The target is a Sel1 repeat protein from Acinetobacter.

Target sequence: MEIATKCAYEAEEYASEWGYIAQYDLAMTFRNLDIHHRAIYWLIIAARNGDPDAAKDINNLYGIDLKIQ

Starting minibinder sequence: MERLIVEHIVSREEGEKNLKLYEEVAEALKKMLKDQNLDIKVRVVPISEEESKVIFDITFEPSERLKEAVKKGNSSAIKELKKRIAFMAKLLLQ

Folding the sequences together gives this model.
């Protein structure tokens, strides 16, 4: 469990360069680890990069109404 | 069905000693990426007198989300996910 958390945080060092598919998957990794602040962060990044599911999931999973234009 | 192979070189002694550890790493990877429903076969194969190769033979069926992304023009979506899986597997195996 701690190793998974450490690896998730290590991946963040590179994830800004990824496409939105991988950024969304990283967000779900953090969500599966119950680290919701980081999950929300990467959902926002994925949504900014054009991921329609990330935009929906920010609201569906966390109740946040995000306007990204 | 999509498939990728992740390989990691270890000593012969480490390979023989640590199969259970590598299986635990595979389970951790499946948990971290549980939305992808990965299947992972773990093997340790000698490649010389001194070295063995740990092999994660990973398969998964693309999710509806992944298929939809490809359909809408994200032609690299599957490759991108495979790179993410391989990256995480290599981090866990270090």
């Amino acid at each position: 469990m701690e190793i998974a958390t450490k690896c998730a945080y290590e991946a963040e060092e590179y994830a800004s360069e990824w496409g939105y598919i991988a950024q969304y998957d990283l967000a779900m990794t953090f969500r599966n680890l119950d680290i919701h602040h980081r999950a929300i962060y990467w959902l926002i990044i994925a949504a900014r990069n054009g991921d329609p599911d990330a935009a929906k999931d920010i609201n569906n999973l966390y109740g946040i109404d995000l306007k990204i234009q | 069905m999509e498939r990728l192979i992740v390989e990691h070189i270890v000593s012969r002694e480490e390979g023989e000693k640590n199969l259970k550890l590598y299986e635990e790493v595979a389970e951790a990877l499946k948990k971290m990426l549980k939305d992808q429903n990965l299947d992972i076969k773990v093997r340790v194969v000698p490649i010389s007198e001194e070295e063995s190769k740990v092999i994660f033979d990973i398969t998964f069926e693309p999710s509806e989300r992944l298929k939809e992304a490809v359909k809408k023009g994200n032609s690299s979506a599957i490759k991108e996910l495979k790179k993410r899986i391989a990256f995480m597997a290599k981090l866990l195996l270090q």

All structures and changes in binding described here come from computation, not from measurement.

What does E80W+F87M+L91H do to the binder's third helix? Glu80 hydrogen-bonds to the target's backbone at Tyr20, Ile21 and Ala22, Phe87 packs against the target's Ala11, Tyr14 and Trp18, and Leu91 against its Cys7 and Glu10.

Result: The mutant is predicted to weaken binding and is set aside. It has no reliable modelled placement on the target, and the loss cannot be assigned to any one mutation.

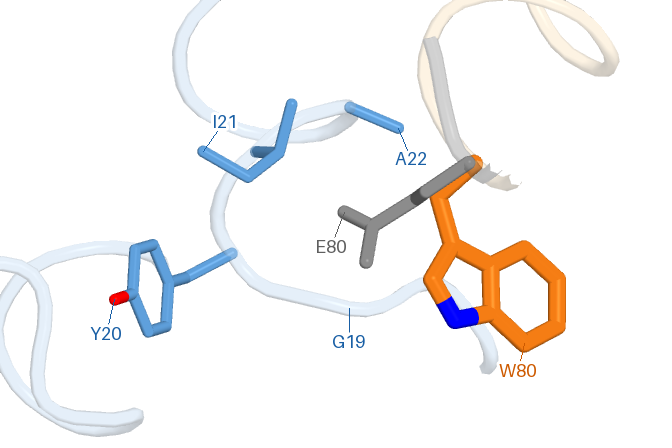
E80W, laid onto the earlier design's pose, beside target Gly19, Tyr20, Ile21 and Ala22, with the old side chain gray, the new one orange and the target's residues blue. Dashes in these pictures mark polar contacts in a single prediction; some don't hold up in repeat predictions, and the text doesn't count them.

What about E80D alone, which keeps the charge but shortens the side chain that bonds to the target's backbone?

Result: Predicted affinity falls, so the starting design stays. The mutant's position on the target is uncertain, but aspartate may be too short to make the bonds that glutamate makes in this design.

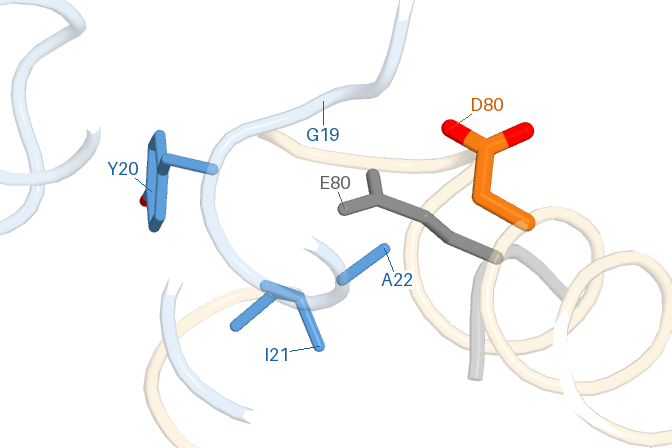
E80D beside target Gly19, Tyr20, Ile21 and Ala22.

How does V25K fare? The binder's Val25, in the first helix, has no steady contact with the target.

Result: Predicted binding is greatly improved, and this mutant becomes the working design. Lys25 makes no steady contact either, so the contacts do not explain the gain. Lysine favors helices more than valine does, and might steady the binder's fold.

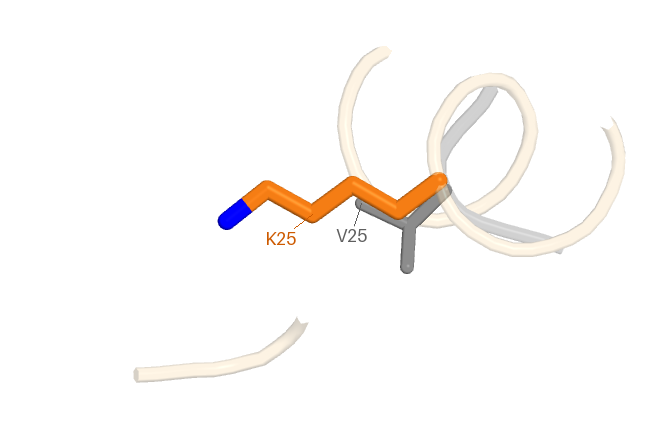
V25K, with no target residue close enough to be drawn.

What happens with F87V, which puts a small branched side chain where a ring meets the target's Ala11, Tyr14 and Trp18?

Result: The mutant scores below the working design and is dropped. Val87 still touches Tyr14 and Trp18 but misses Ala11, and the binder's Glu80 loses its hold on target Ala22. Valine probably fills this hydrophobic patch less fully.

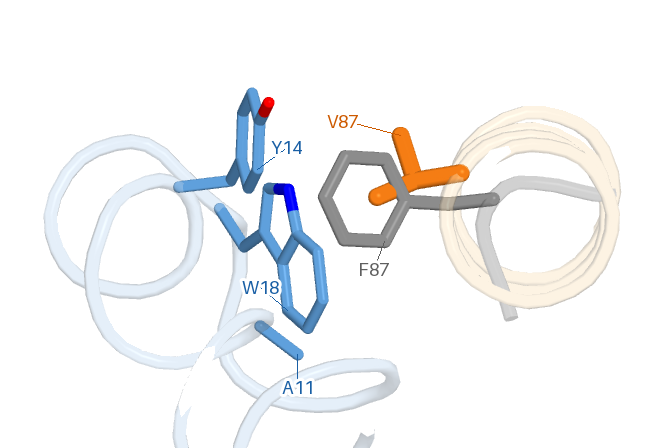
F87V beside target Ala11, Tyr14 and Trp18.

And K31A+A77L+L91H? In the first helix, Lys31 only grazes the target's Met1 and Asn32. In the third, Ala77 rests on the target's Ile21, and Leu91 on its Cys7 and Glu10.

Result: This combination is predicted to impair binding severely and is not kept. No dependable bound arrangement emerges. Both mutants containing the more polar His91 have lost ground, but neither tests it alone.

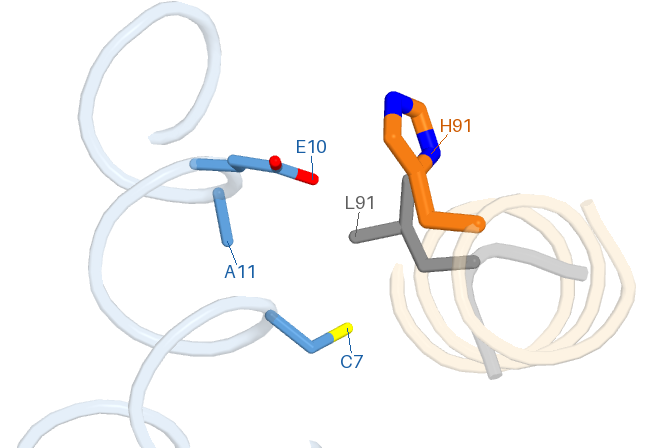
L91H beside target Cys7, Glu10 and Ala11.

What follows from R65Q+E80A+L91P? Arg65, in the second helix, forms salt bridges with the target's Asp51 and Asp53 and packs on its Tyr24. Glu80 bonds to the target's backbone at Ile21 and Ala22, and Leu91 covers its Cys7 and Glu10.

Result: Predicted affinity falls sharply, and the working design stands. With no trustworthy model of the complex, the causes are conjecture: glutamine lacks the charge for salt bridges, alanine has no side-chain hydrogen bonds, and proline tends to break helices.

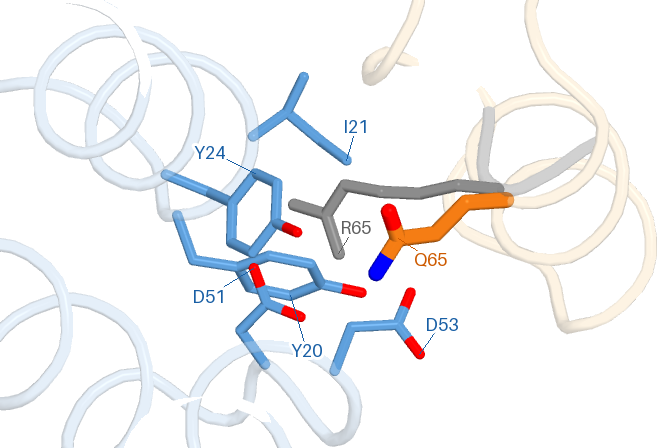
R65Q, laid onto the earlier design's pose, near target Tyr20, Ile21, Tyr24, Asp51 and Asp53.

Where does L66F+A69S+E80R lead? In the second helix, Leu66 packs on the target's Ile21, while Ala69 brushes its Tyr20 and Ile21. Glu80 still bonds to the target's backbone.

Result: The mutant is predicted to strengthen binding, and all three mutations enter the working design. Phe66 reaches target Asp25 as well as Ile21, while Ser69 and Arg80 make no steady contact. Elsewhere, the binder's Ala28 settles against target Ile3 and Ala4, and its Leu33 and Gln36 let go of Asp25. The larger ring may help, though the mutations are not separated here. Glu80's backbone bonds are evidently dispensable in this combination.

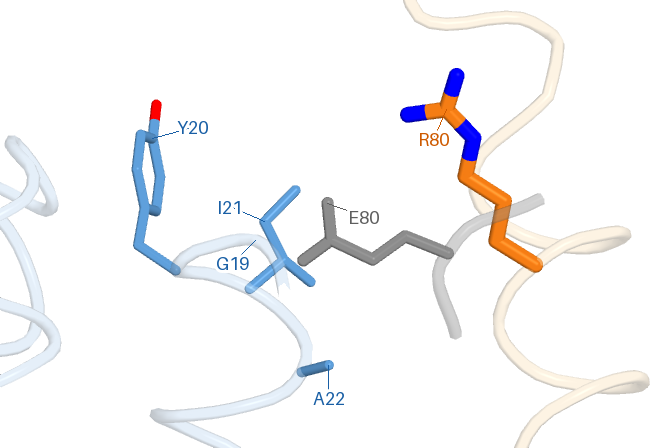
E80R beside target Gly19, Tyr20, Ile21 and Ala22.

What does L33K bring? The binder's Leu33 lies in the loop after the first helix and makes only glancing contact with the target's Thr29 and Asn32.

Result: Predicted affinity rises sharply, and Lys33 joins the working design. It forms a salt bridge with target Asp25 and a hydrogen bond to Thr29, while the binder's Phe66 shifts from Asp25 to Tyr24 and its Arg80 meets Ile21. A long, positively charged side chain probably suits this acidic, polar spot better than leucine.

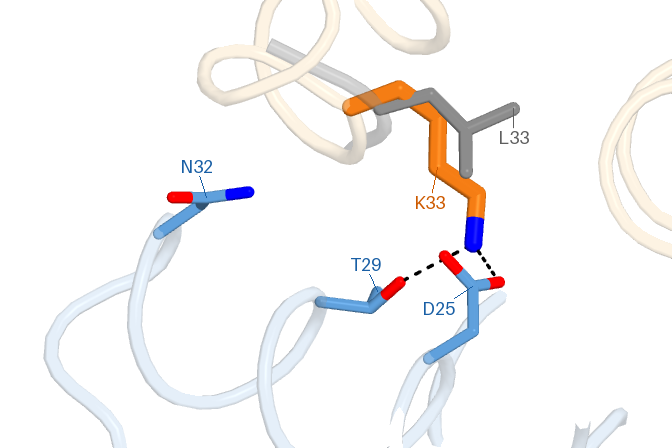
L33K beside target Asp25, Thr29 and Asn32.

How does the first helix respond to A28Y, at a position that lies against the target's Ile3 and Ala4?

Result: Predicted binding is greatly reduced, so Ala28 stays. Tyr28 keeps those neighbors and adds packing and a backbone hydrogen bond with target Met1. However, the binder's Met32, Phe66 and Arg80 lose the target's Cys7, Tyr24 and Ile21, respectively. The bulky ring may push the binder out of position, costing more than its new contacts earn.

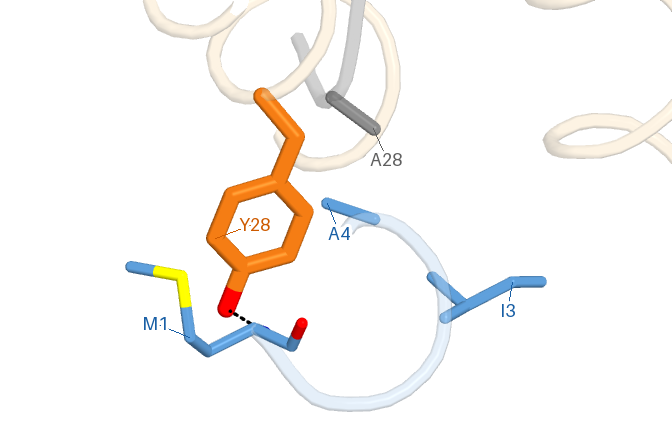
A28Y beside target Met1, Ile3 and Ala4.

What is the effect of D35Y in the loop, where Asp35 hydrogen-bonds to the target's Asn32?

Result: The mutant scores far below the working design and is discarded. Tyr35 loses that bond and only skims target Glu10, while the binder's Phe66, Arg80 and Arg84 lose packing on the target's Tyr24, Ile21 and Trp18. The small polar residue probably helps hold the loop in place, with effects across the interface.

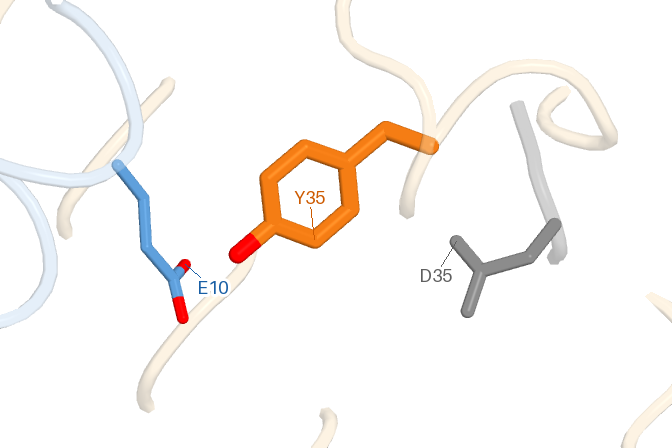
D35Y near target Glu10, with the old binder laid onto the new pose.

What comes of R65K, which exchanges one positive side chain for another against the target's Tyr24, Asp51 and Asp53?

Result: Predicted binding is essentially unchanged, and Arg65 is retained. Lysine reproduces both the packing and the salt bridges, suggesting that either long, positive side chain can serve this acidic patch.

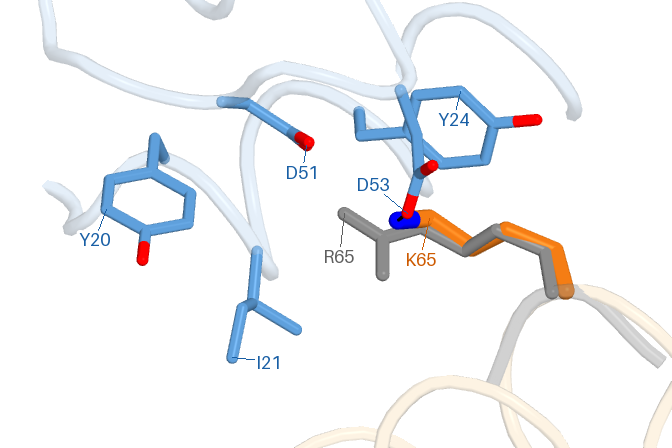
R65K near target Tyr20, Ile21, Tyr24, Asp51 and Asp53.

How about F66S next door, replacing the ring that lies on the target's Ile21 and Tyr24?

Result: The mutation is predicted to impair binding and is left behind. Ser66 has no lasting contact with the target, and the binder's Arg84 slips off target Trp18. A small polar residue probably leaves bare the hydrophobic surface that phenylalanine covers.

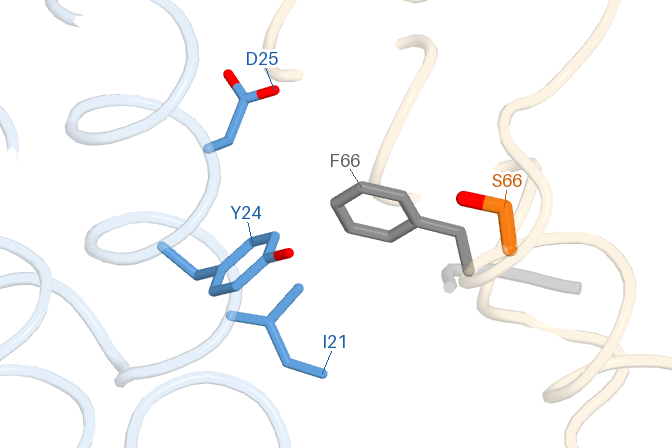
F66S beside target Ile21, Tyr24 and Asp25.

What does R80L do, taking the charge from a residue that now packs on the target's Ile21?

Result: The mutant scores about level with the working design and is not adopted. Leu80 also rests on Ile21, and the binder's Met88 picks up target Cys7. Arginine's charge seems to add little here.

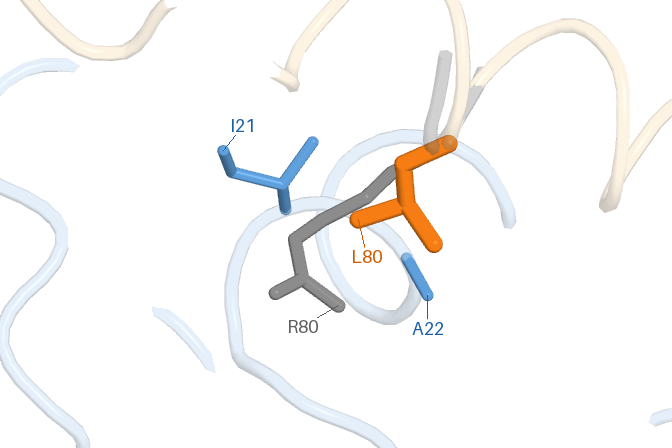
R80L beside target Ile21 and Ala22.

How does F87V play out in the present working design, where Phe87 still meets the target's Ala11, Tyr14 and Trp18?

Result: Predicted affinity drops steeply, so Phe87 remains. This time valine keeps no steady target contact, and the binder's Phe66 loses target Tyr24. The same mutation has now cost ground in two backgrounds, which suggests that this patch needs the ring's size and reach.

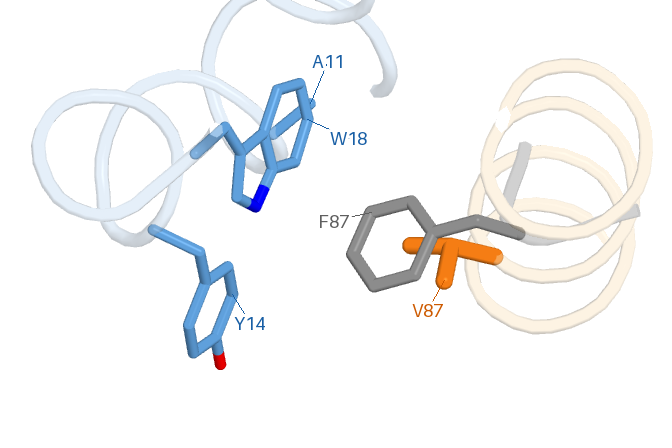
F87V beside target Ala11, Tyr14 and Trp18.

What happens to the third helix with R80Y+R84K+L91W? Arg80 touches the target's Ile21, Arg84 its Trp18 and Ala22, and Leu91 its Cys7, Glu10 and Ala11.

Result: The combination is predicted to weaken binding greatly and is not carried forward. Tyr80 packs on target Trp18 and Ala22 and hydrogen-bonds to Asp25, Lys84 forms a salt bridge with Asp25, and Trp91 gains Ile3 and Lys6 but loses Ala11. Meanwhile, the binder's Phe66, Phe87 and Met88 lose the target's Tyr24, Trp18 and Ala11. The added bulk may unseat the helix, although no single mutation can be blamed.

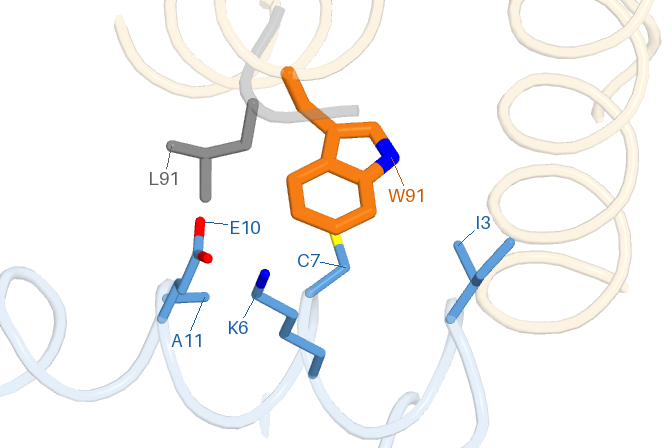
L91W beside target Ile3, Lys6, Cys7, Glu10 and Ala11.

And R80M, which offers the target's Ile21 a flexible, uncharged side chain in place of arginine?

Result: Predicted binding is much the same, and Arg80 stays. Met80 touches target Ala22 as well as Ile21, to no clear benefit. As with leucine, a nonpolar stretch of side chain appears to be enough.

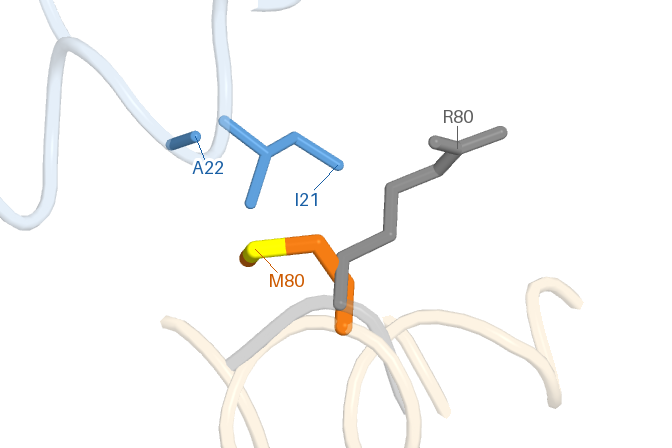
R80M beside target Ile21 and Ala22.

What about L81T, at a third-helix position that by now only brushes the target's Asp25?

Result: Predicted affinity holds roughly steady, and the working design keeps Leu81. Thr81 has no regular target contact, so this position probably contributes little directly. The binder's Phe66 also loses target Tyr24, showing that this contact can go without a clear predicted cost.

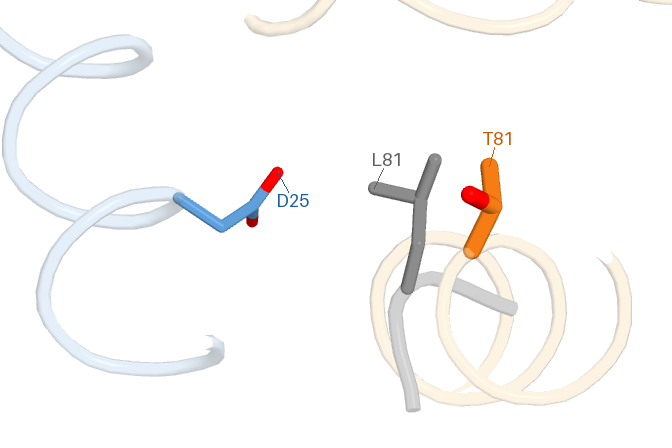
L81T beside target Asp25.

What does M32L do at the end of the first helix? The binder's Met32 nestles among the target's Ala4, Cys7, Ala8, Thr29 and Leu33, and makes a backbone hydrogen bond to its Asn32.

Result: The mutant scores about even with the working design, which keeps Met32. Leucine makes all the same contacts, so the pocket appears to accept either similarly sized hydrophobic side chain.

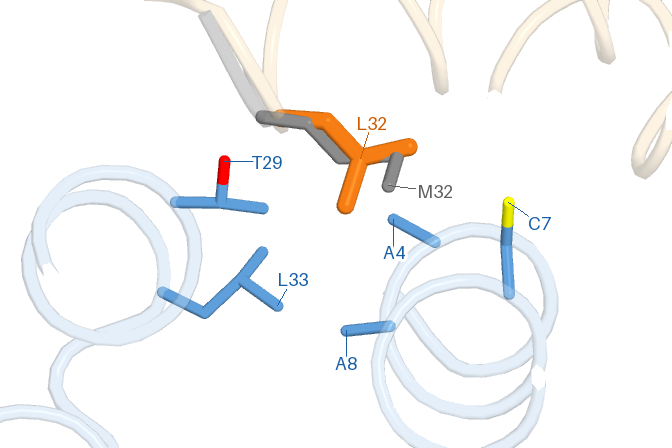
M32L among target Ala4, Cys7, Ala8, Thr29 and Leu33.

The best design overall carries V25K+L33K+L66F+A69S+E80R. It scores far above the starting design, and its interface is modelled with confidence.

Final sequence: MERLIVEHIVSREEGEKNLKLYEEKAEALKKMKKDQNLDIKVRVVPISEEESKVIFDITFEPSERFKESVKKGNSSAIKRLKKRIAFMAKLLLQ

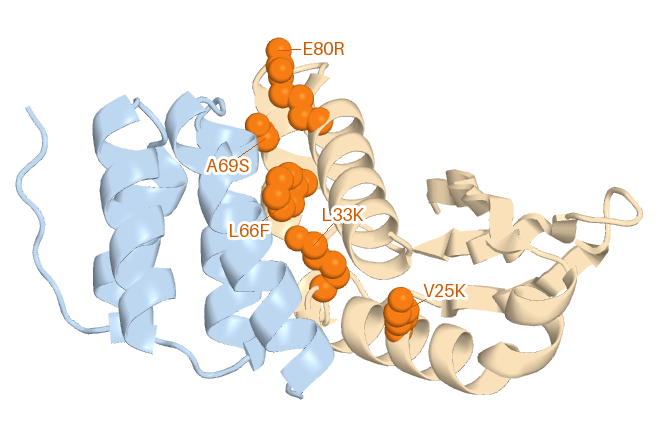
The whole final complex, with the target pale blue, the binder pale orange and the side chains that differ from the start as orange spheres.

For this target, the predictions favor hydrophobic packing supported by well-placed positive charges. Binder position 87 does best with phenylalanine against the target's Ala11, Tyr14 and Trp18, and position 66 with phenylalanine against its Ile21 and Tyr24. Methionine or leucine at 32 fills the pocket around target Ala4, Cys7 and Ala8. Leu91 covers the target's Cys7, Glu10 and Ala11, though its replacements were tested only in combinations.

Among the polar contacts, the predictions favor lysine at binder position 33 for the target's Asp25 and Thr29, arginine or lysine at 65 for its Asp51 and Asp53, and aspartate at 35 for its Asn32. Lysine at binder position 25 is also favored, without steadily touching the target. In the final design, position 80 accepts arginine, leucine or methionine, and 81 accepts leucine or threonine.

The predictions argue against shrinking the rings at 66 and 87, and against tyrosine in place of the binder's small Ala28 or Asp35. Added contacts do not by themselves raise predicted affinity, especially when bulky residues make them while packing is lost elsewhere.